Sequence changes in a minibinder against arsenate reductase BH3485

The target is arsenate reductase BH3485 from Synechococcales, possibly a single domain of it: MAPPIKVYSYSRCSTCRKALAWLDANNLAYEVVDITIAPPSKEVLSLAFERLVRRQLLFNTSGQSYRALGAQVVKAMSDDDALTALAADGRLIKRPFVALPSGDFLVGFKPEDWNQALLG

The starting design is an 80-residue minibinder: QYHYYFKSLKEVRKHLLKMFQDEEEYLDFVRWVKKELGVSEKELLEYWAEFYAENKEKVESGEAIAMDFYEFVKEKEANR

The predicted pose of the binder on its target:
């Protein structure tokens, strides 16, 4: 049995609720992990860095955690420091963060991207 | 001016909300900007329409982030 789609999300996040509703509407099985309690590991995030066009796509740039660090500090981080920061604070990770059975990832909810990746 | 791209401030608010993961983060940003700059939500929405008009492609591509907008508002307030 293939592993389910793993959705790191936050229950009060409206974007996350829309993504889960989309999965339900398309009869796709998934499991949910609270990103603020159990964020993706540094190893998982490193794999996401390799698969995404730009590492900045992983950052929640609109929240308090990002604002506290500052954009210039984040942009100047080494990849290793960025991964450490993301793994240490799930509020810094863009929601939802989704690990697919294929080993690929989706970050944030964009129905067109999700259609292509999951319904293709 | 907000009516160049938007029909109302309600429409501007809905559009600006897209930059945030949820309304809680939006309201936190609004409260923070008011504390830092004395800018009301209404004024912030008027600034958003200006920012969007000047940065449309960056906003639509996701390149523009909330702190870019904050710096825009800060600069506008400094020159008022």
């Amino acid at each position: 049995m293939a592993p389910p789609i793993k959705v790191y999300s936050y229950s009060r996040c409206s974007t996350c609720r829309k993504a889960l509703a989309w999965l339900d509407a398309n009869n796709l099985a998934y499991e949910v992990v609270d990103i603020t309690i159990a964020p993706p590991s540094k190893e998982v995030l490193s794999l996401a860095f390799e698969r995404l066009v730009r590492r900045q796509l992983l950052f929640n740039t609109s929240g308090q955690s990002y604002r506290a660090l500052g954009a210039q500090v984040v942009k100047a981080m080494s990849d290793d420091d960025a991964l450490t920061a993301l793994a240490a604070d799930g509020r810094l990770i863009k929601r939802p963060f989704v690990a697919l059975p294929s080993g690929d990832f989706l970050v944030g909810f964009k129905p067109e991207d999700w259609n292509q990746a999951l319904l293709g | 001016q907000y009516h160049y791209y938007f029909k109302s401030l309600k429409e501007v608010r809905k559009h600006l909300l897209k930059m945030f993961q949820d309304e809680e983060e939006y309201l936190d940003f609004v409260r923070w900007v008011k504390k830092e700059l004395g800018v009301s939500e209404k004024e912030l929405l008027e600034y958003w329409a200006e920012f969007y008009a000047e940065n449309k492609e960056k906003v639509e591509s996701g390149e523009a982030i909330a702190m870019d907008f904050y710096e825009f508002v800060k600069e506008k307030e400094a020159n008022r």

The site on the target includes a stretch from Tyr10 to Thr15, a loop from Asn60 to Gly63, nearby helical residues such as Gln56, Tyr66, Arg67 and Lys75, and a loop bearing Lys94 and Arg95. All structures and effects on binding described here are computed, not measured in a laboratory. Each trial alters the parent sequence, meaning the best design so far.

1. Ile65Glu replaces a binder loop residue that rests against the target's Thr61 and Tyr66. Does the binder become less sticky? No, it is predicted to become stickier. Glu65 stays against Thr61, hydrogen-bonds to the target's Gln56 and Tyr66, and forms a salt bridge with its Lys75. A carboxylate probably suits these polar neighbors better than a hydrocarbon does. Glu65 joins the parent sequence.

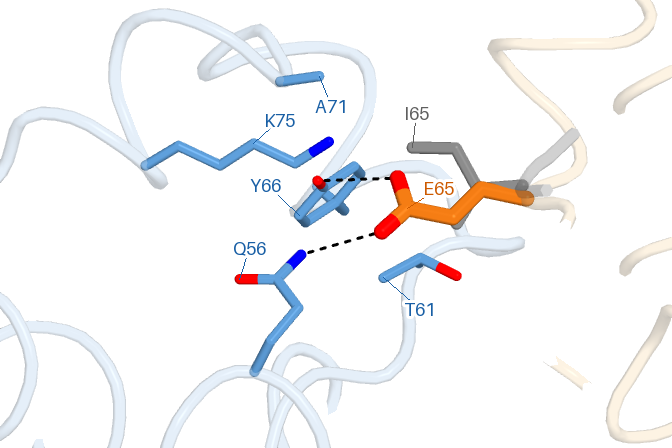
Ile65Glu, with the old side chain gray, the new one orange, and target residues Gln56, Thr61, Tyr66, Ala71 and Lys75 blue. Only one of the repeated predictions is pictured each time, with dashes for its possible hydrogen bonds; a bond that most other predictions lack is treated as absent in the text.

2. Phe20Gly, Gln21Ala and Glu25Ile come together. In a binder loop, Phe20 touches the target's Ser62, and Gln21 hydrogen-bonds to the target backbone at Ser14 and Arg95. On binder helix 2, Glu25 bonds with the target's Asn60 and Arg95. Would binding suffer? Yes, severely in the prediction, which finds no reliable bound arrangement. Stripping out so many interactions is the likely cause, though no single substitution can be blamed.

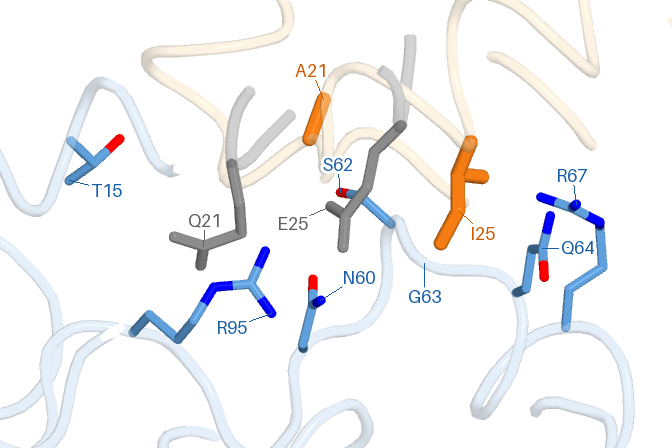
Gln21Ala and Glu25Ile, overlaid on the parent's pose near target residues Thr15, Asn60, Ser62 and Arg95.

3. Asp28Thr alters a helix 2 residue that hydrogen-bonds to the target's Gln64 and pairs with its Arg67. Is binding lost? Yes, predicted binding declines sharply. Thr28 only grazes those partners, and binder Glu24 loses its salt bridge to target Arg12. The position seems to need a negative charge facing Arg67.

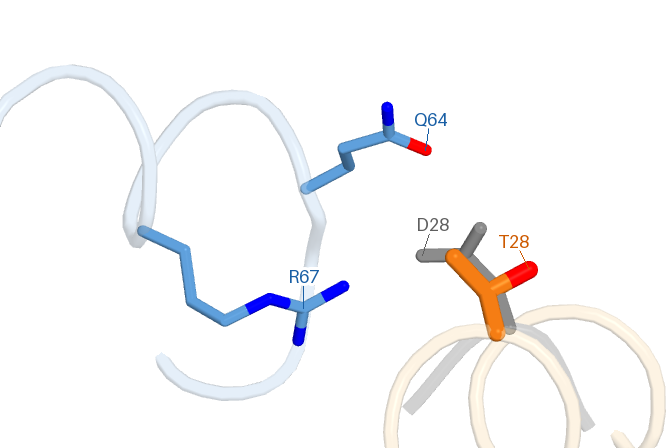
Asp28Thr beside target residues Gln64 and Arg67.

4. Met19Phe, Phe29Asn and Glu65Leu are combined. Met19, on helix 1, hydrogen-bonds through its backbone to target Ser62; Phe29, on helix 2, brushes target Arg67; and Glu65 bonds with target Gln56, Tyr66 and Lys75. Does binding survive intact? No, it is computed to weaken greatly. Asn29 bonds to Ser62 and Arg67, but Phe19 has no lasting contact, Leu65 offers only packing, and binder Glu25 loses its salt bridge to target Arg95. The lost charge pairs may outweigh the new contacts, although the substitutions cannot be judged separately.

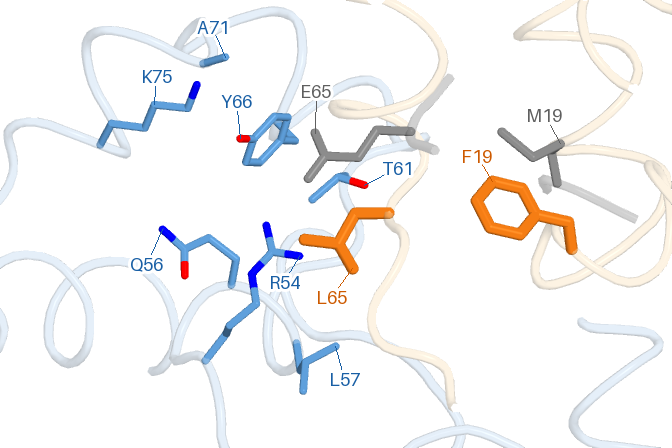
Glu65Leu and Met19Phe, with target residues including Arg54, Gln56, Leu57, Thr61 and Lys75.

5. Ala78Lys changes a helix 4 residue that has no stable contact with the target. Is this variant less sticky? No, it is modelled as about equally sticky. Lys78 also stays clear of the target, which probably explains the indifference. The parent sequence keeps alanine.

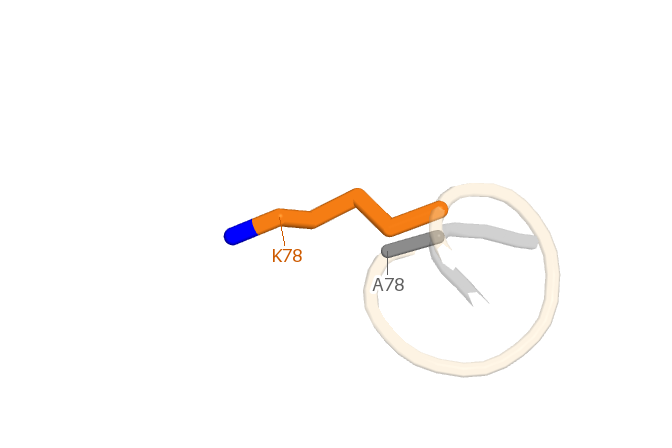
Ala78Lys, with no target residue near enough to draw.

6. Ala66Met lengthens a side chain on binder helix 4 that lies against the target's Ser62. If it were made, would binding suffer? No, predicted binding would actually improve. Met66 lies against the same serine, so the contacts alone do not explain the gain, though a longer side chain may fill the space more snugly. Met66 is carried forward.

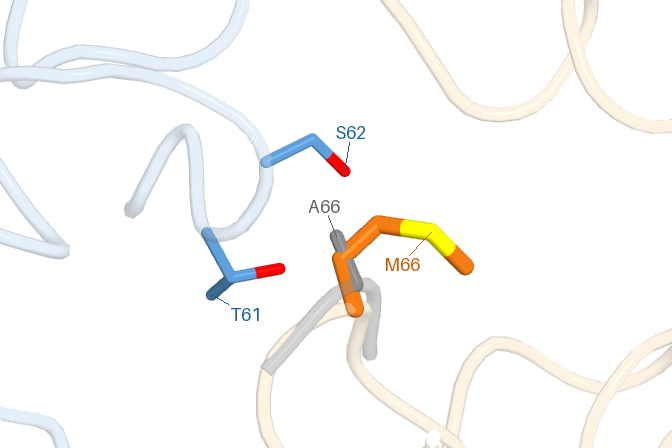
Ala66Met beside target residues Thr61 and Ser62.

7. Glu25Asp shortens the binder acid that hydrogen-bonds to target Asn60 and pairs with target Arg95. Is binding lost? No, it is essentially preserved in the prediction. Asp25 gives up the hydrogen bond but keeps the salt bridge, suggesting that charge matters most here. The parent sequence retains Glu25.

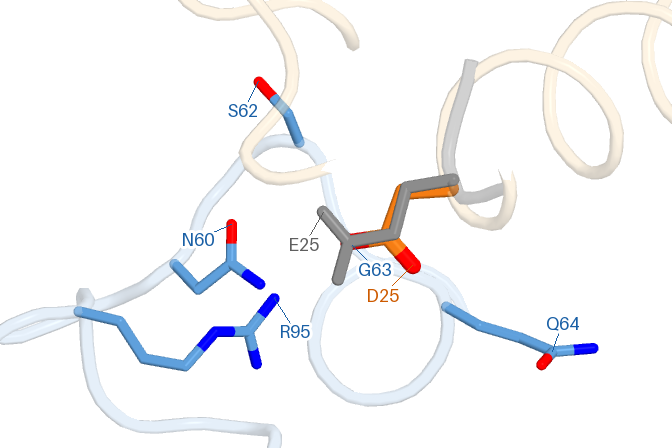
Glu25Asp among target residues Asn60, Ser62, Gly63, Gln64 and Arg95.

8. Trp32Arg, Ser61Glu and Glu63Gln are made at once. Binder Trp32, on helix 2, leans on the target's Arg67, while binder Ser61 on helix 3 and Glu63 in the following loop skim the target's Arg54. Does binding survive intact? No, it is predicted to weaken drastically, and no dependable complex emerges. Placing one arginine against another could cause repulsion, but the other substitutions may contribute.

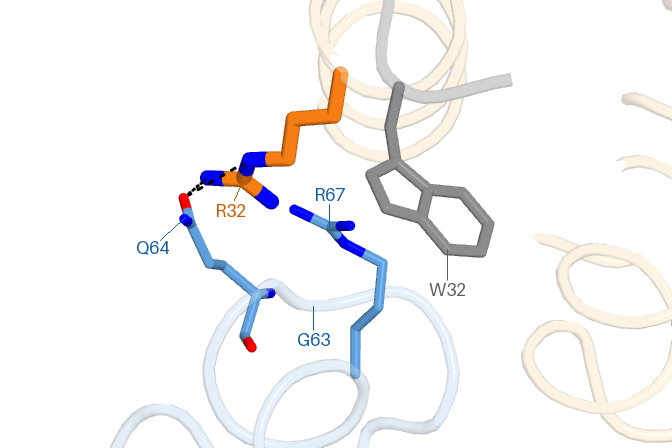
Trp32Arg near target residues Gly63, Gln64 and Arg67.

9. Tyr70Phe removes a hydroxyl from a helix 4 residue with no persistent target contact. Does the binder become less sticky? No, its computed stickiness is about the same. Phe70 likewise finds no partner, so the hydroxyl appears unimportant to the interface. The substitution is not kept.

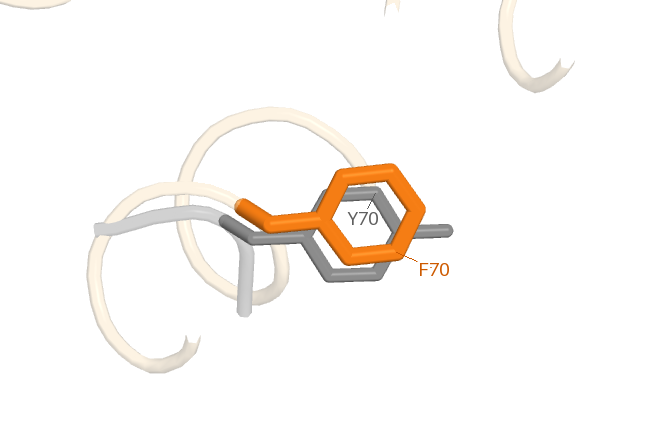
Tyr70Phe, with no target residue within drawing range.

10. Asp22Glu, Glu36Gln and Glu54Gln come as a set. Asp22, in a binder loop, forms a salt bridge with target Arg95, while the other two, on helices 2 and 3, make no regular contact. Would binding suffer? No, it is expected to improve. Glu22 keeps the salt bridge and also reaches target Tyr10, while neither glutamine engages the target. The longer reach is a plausible reason, but it is not tested alone. All three substitutions enter the parent sequence.

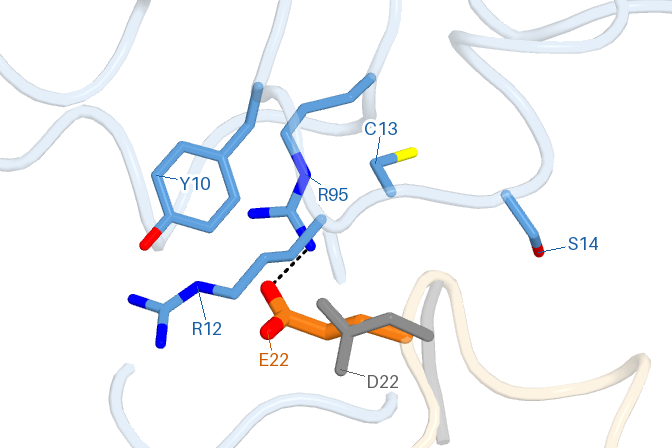
Asp22Glu among target residues Tyr10, Arg12, Cys13, Ser14 and Arg95.

11. Glu25Met replaces the helix 2 acid that meets the target's Asn60, Gly63 and Arg95. Is binding lost? Yes, modelled binding falls steeply. Met25 hardly reaches those residues, and new contacts elsewhere, with target Arg12 and Arg54, do not compensate. Since aspartate is tolerated here, the missing charge is the likely cause.

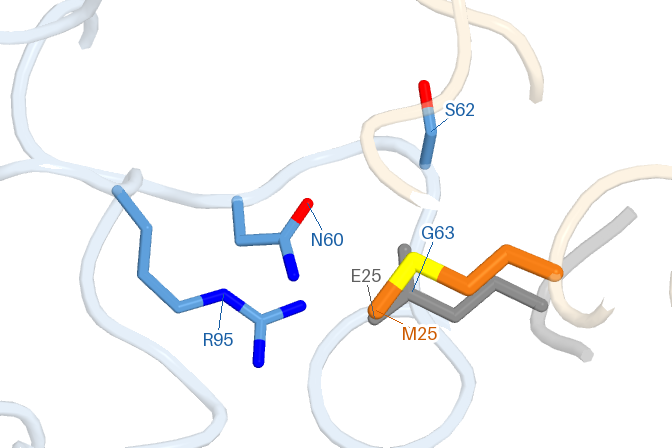
Glu25Met near target residues Asn60, Ser62, Gly63 and Arg95.

12. Phe20Met, Asp28Lys and Glu63Asp alter binder residues that, respectively, touch the target's Ser62, pair with its Arg67 and graze its Arg54. Does binding survive intact? No, it is much weaker in the prediction, with no trustworthy placement of the binder. Lys28 would face a like charge in Arg67, which fits the result for Asp28Thr, although this trial does not isolate it.

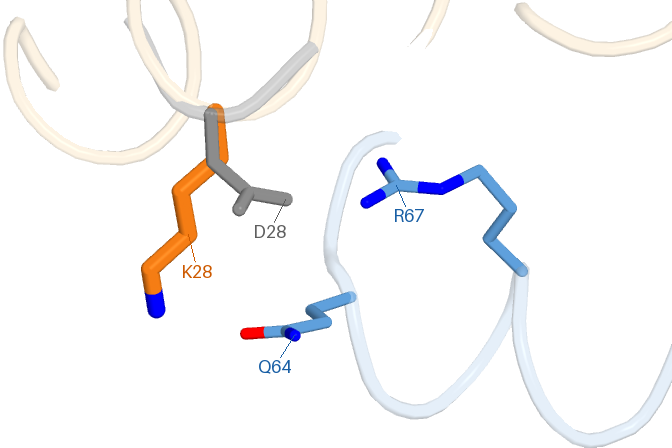
Asp28Lys, overlaid on the parent's pose beside target residues Gln64 and Arg67.

13. Glu25Ala, Phe29Met and Glu63Gly are tried together. Binder Glu25 bonds with the target's Asn60 and Arg95, while binder Phe29 and Glu63 lightly touch its Arg67 and Arg54, respectively. Does the binder become less sticky? Yes, it is predicted to be far less sticky and settles into no convincing position. Losing the acid at position 25 may be enough, as with Glu25Met, but the other changes could add to the damage.

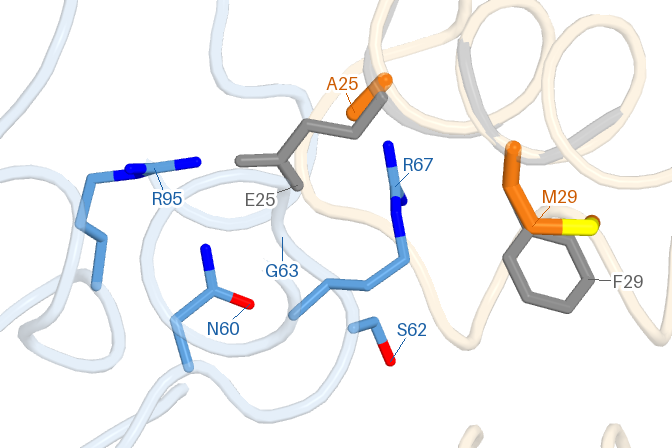
Glu25Ala and Phe29Met, overlaid on the parent's pose near target residues Asn60, Ser62, Gly63, Arg67 and Arg95.

14. Gly62Glu adds a side chain at a binder loop position that just brushes the target's Arg54. If it were made, would binding suffer? No, predicted binding would hold roughly steady. Glu62 forms salt bridges with target Lys94 and Lys110, yet brings no clear benefit. Perhaps the cost of shedding water or losing glycine's flexibility offsets them. The parent sequence keeps Gly62.

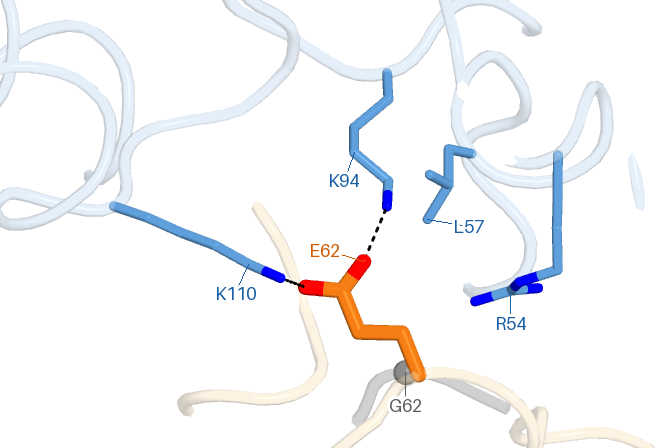
Gly62Glu with target residues Arg54, Leu57, Lys94 and Lys110.

15. Glu22Pro replaces the binder loop residue that rests on target Tyr10 and pairs with target Arg95. Is binding lost? Yes, computed binding declines greatly. Pro22 makes only glancing contact with target Arg12 and Arg95. Binder Glu24 gains a salt bridge to Arg12, but binder Gln21 loses its backbone bond to target Ser14, and binder Asp28 its salt bridge to target Arg67. Besides removing a charge, proline probably distorts the loop.

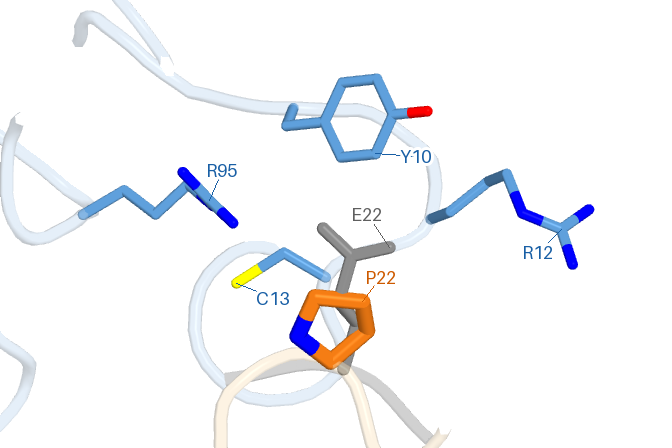
Glu22Pro among target residues Tyr10, Arg12, Cys13 and Arg95.

16. Met66Ala trims the helix 4 side chain lying against the target's Ser62. Does binding survive intact? No, it is predicted to weaken. Ala66 still touches Ser62, but binder Gln21 loses contact with target Cys13, and binder Asp28 trades its salt bridge with target Arg67 for a hydrogen bond to target Gln64. Together with trial 6, this suggests that methionine's bulk helps seat the binder. Met66 stays.

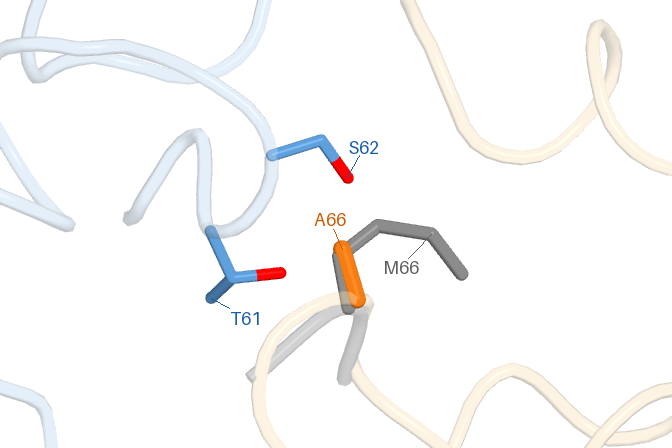
Met66Ala beside target residues Thr61 and Ser62.

The best design comes from trial 10 and carries Asp22Glu, Glu36Gln, Glu54Gln, Ile65Glu and Ala66Met. It is predicted to bind far better than the starting design.

Its sequence is: QYHYYFKSLKEVRKHLLKMFQEEEEYLDFVRWVKKQLGVSEKELLEYWAEFYAQNKEKVESGEAEMMDFYEFVKEKEANR

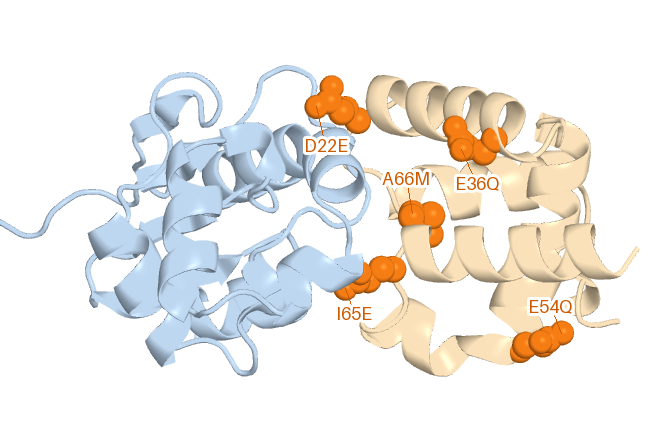
The final complex, with the target pale blue, the binder pale orange, and side chains that differ from the start as orange spheres.

The predictions favor a binder that sets acids against particular positive charges on this target. Binder positions 22 and 25 both pair with target Arg95, using either glutamate or aspartate. Binder Asp28 meets target Arg67, and binder Glu65 meets target Lys75 while hydrogen-bonding to the target's Gln56 and Tyr66.

Around those charges, methionine is favored over alanine at binder position 66, where it joins binder Met19 and Phe20 at target Ser62. The best design also keeps Gln21 bonded to the target backbone, and Trp32 and Met67 against target Arg67, although these are not tested individually.

The predictions argue against removing the negative charge at binder position 25 or 28, or placing proline at 22. Changes away from the interface, at 70 and 78, make little predicted difference, and even new salt bridges, as at 62, need not improve a design.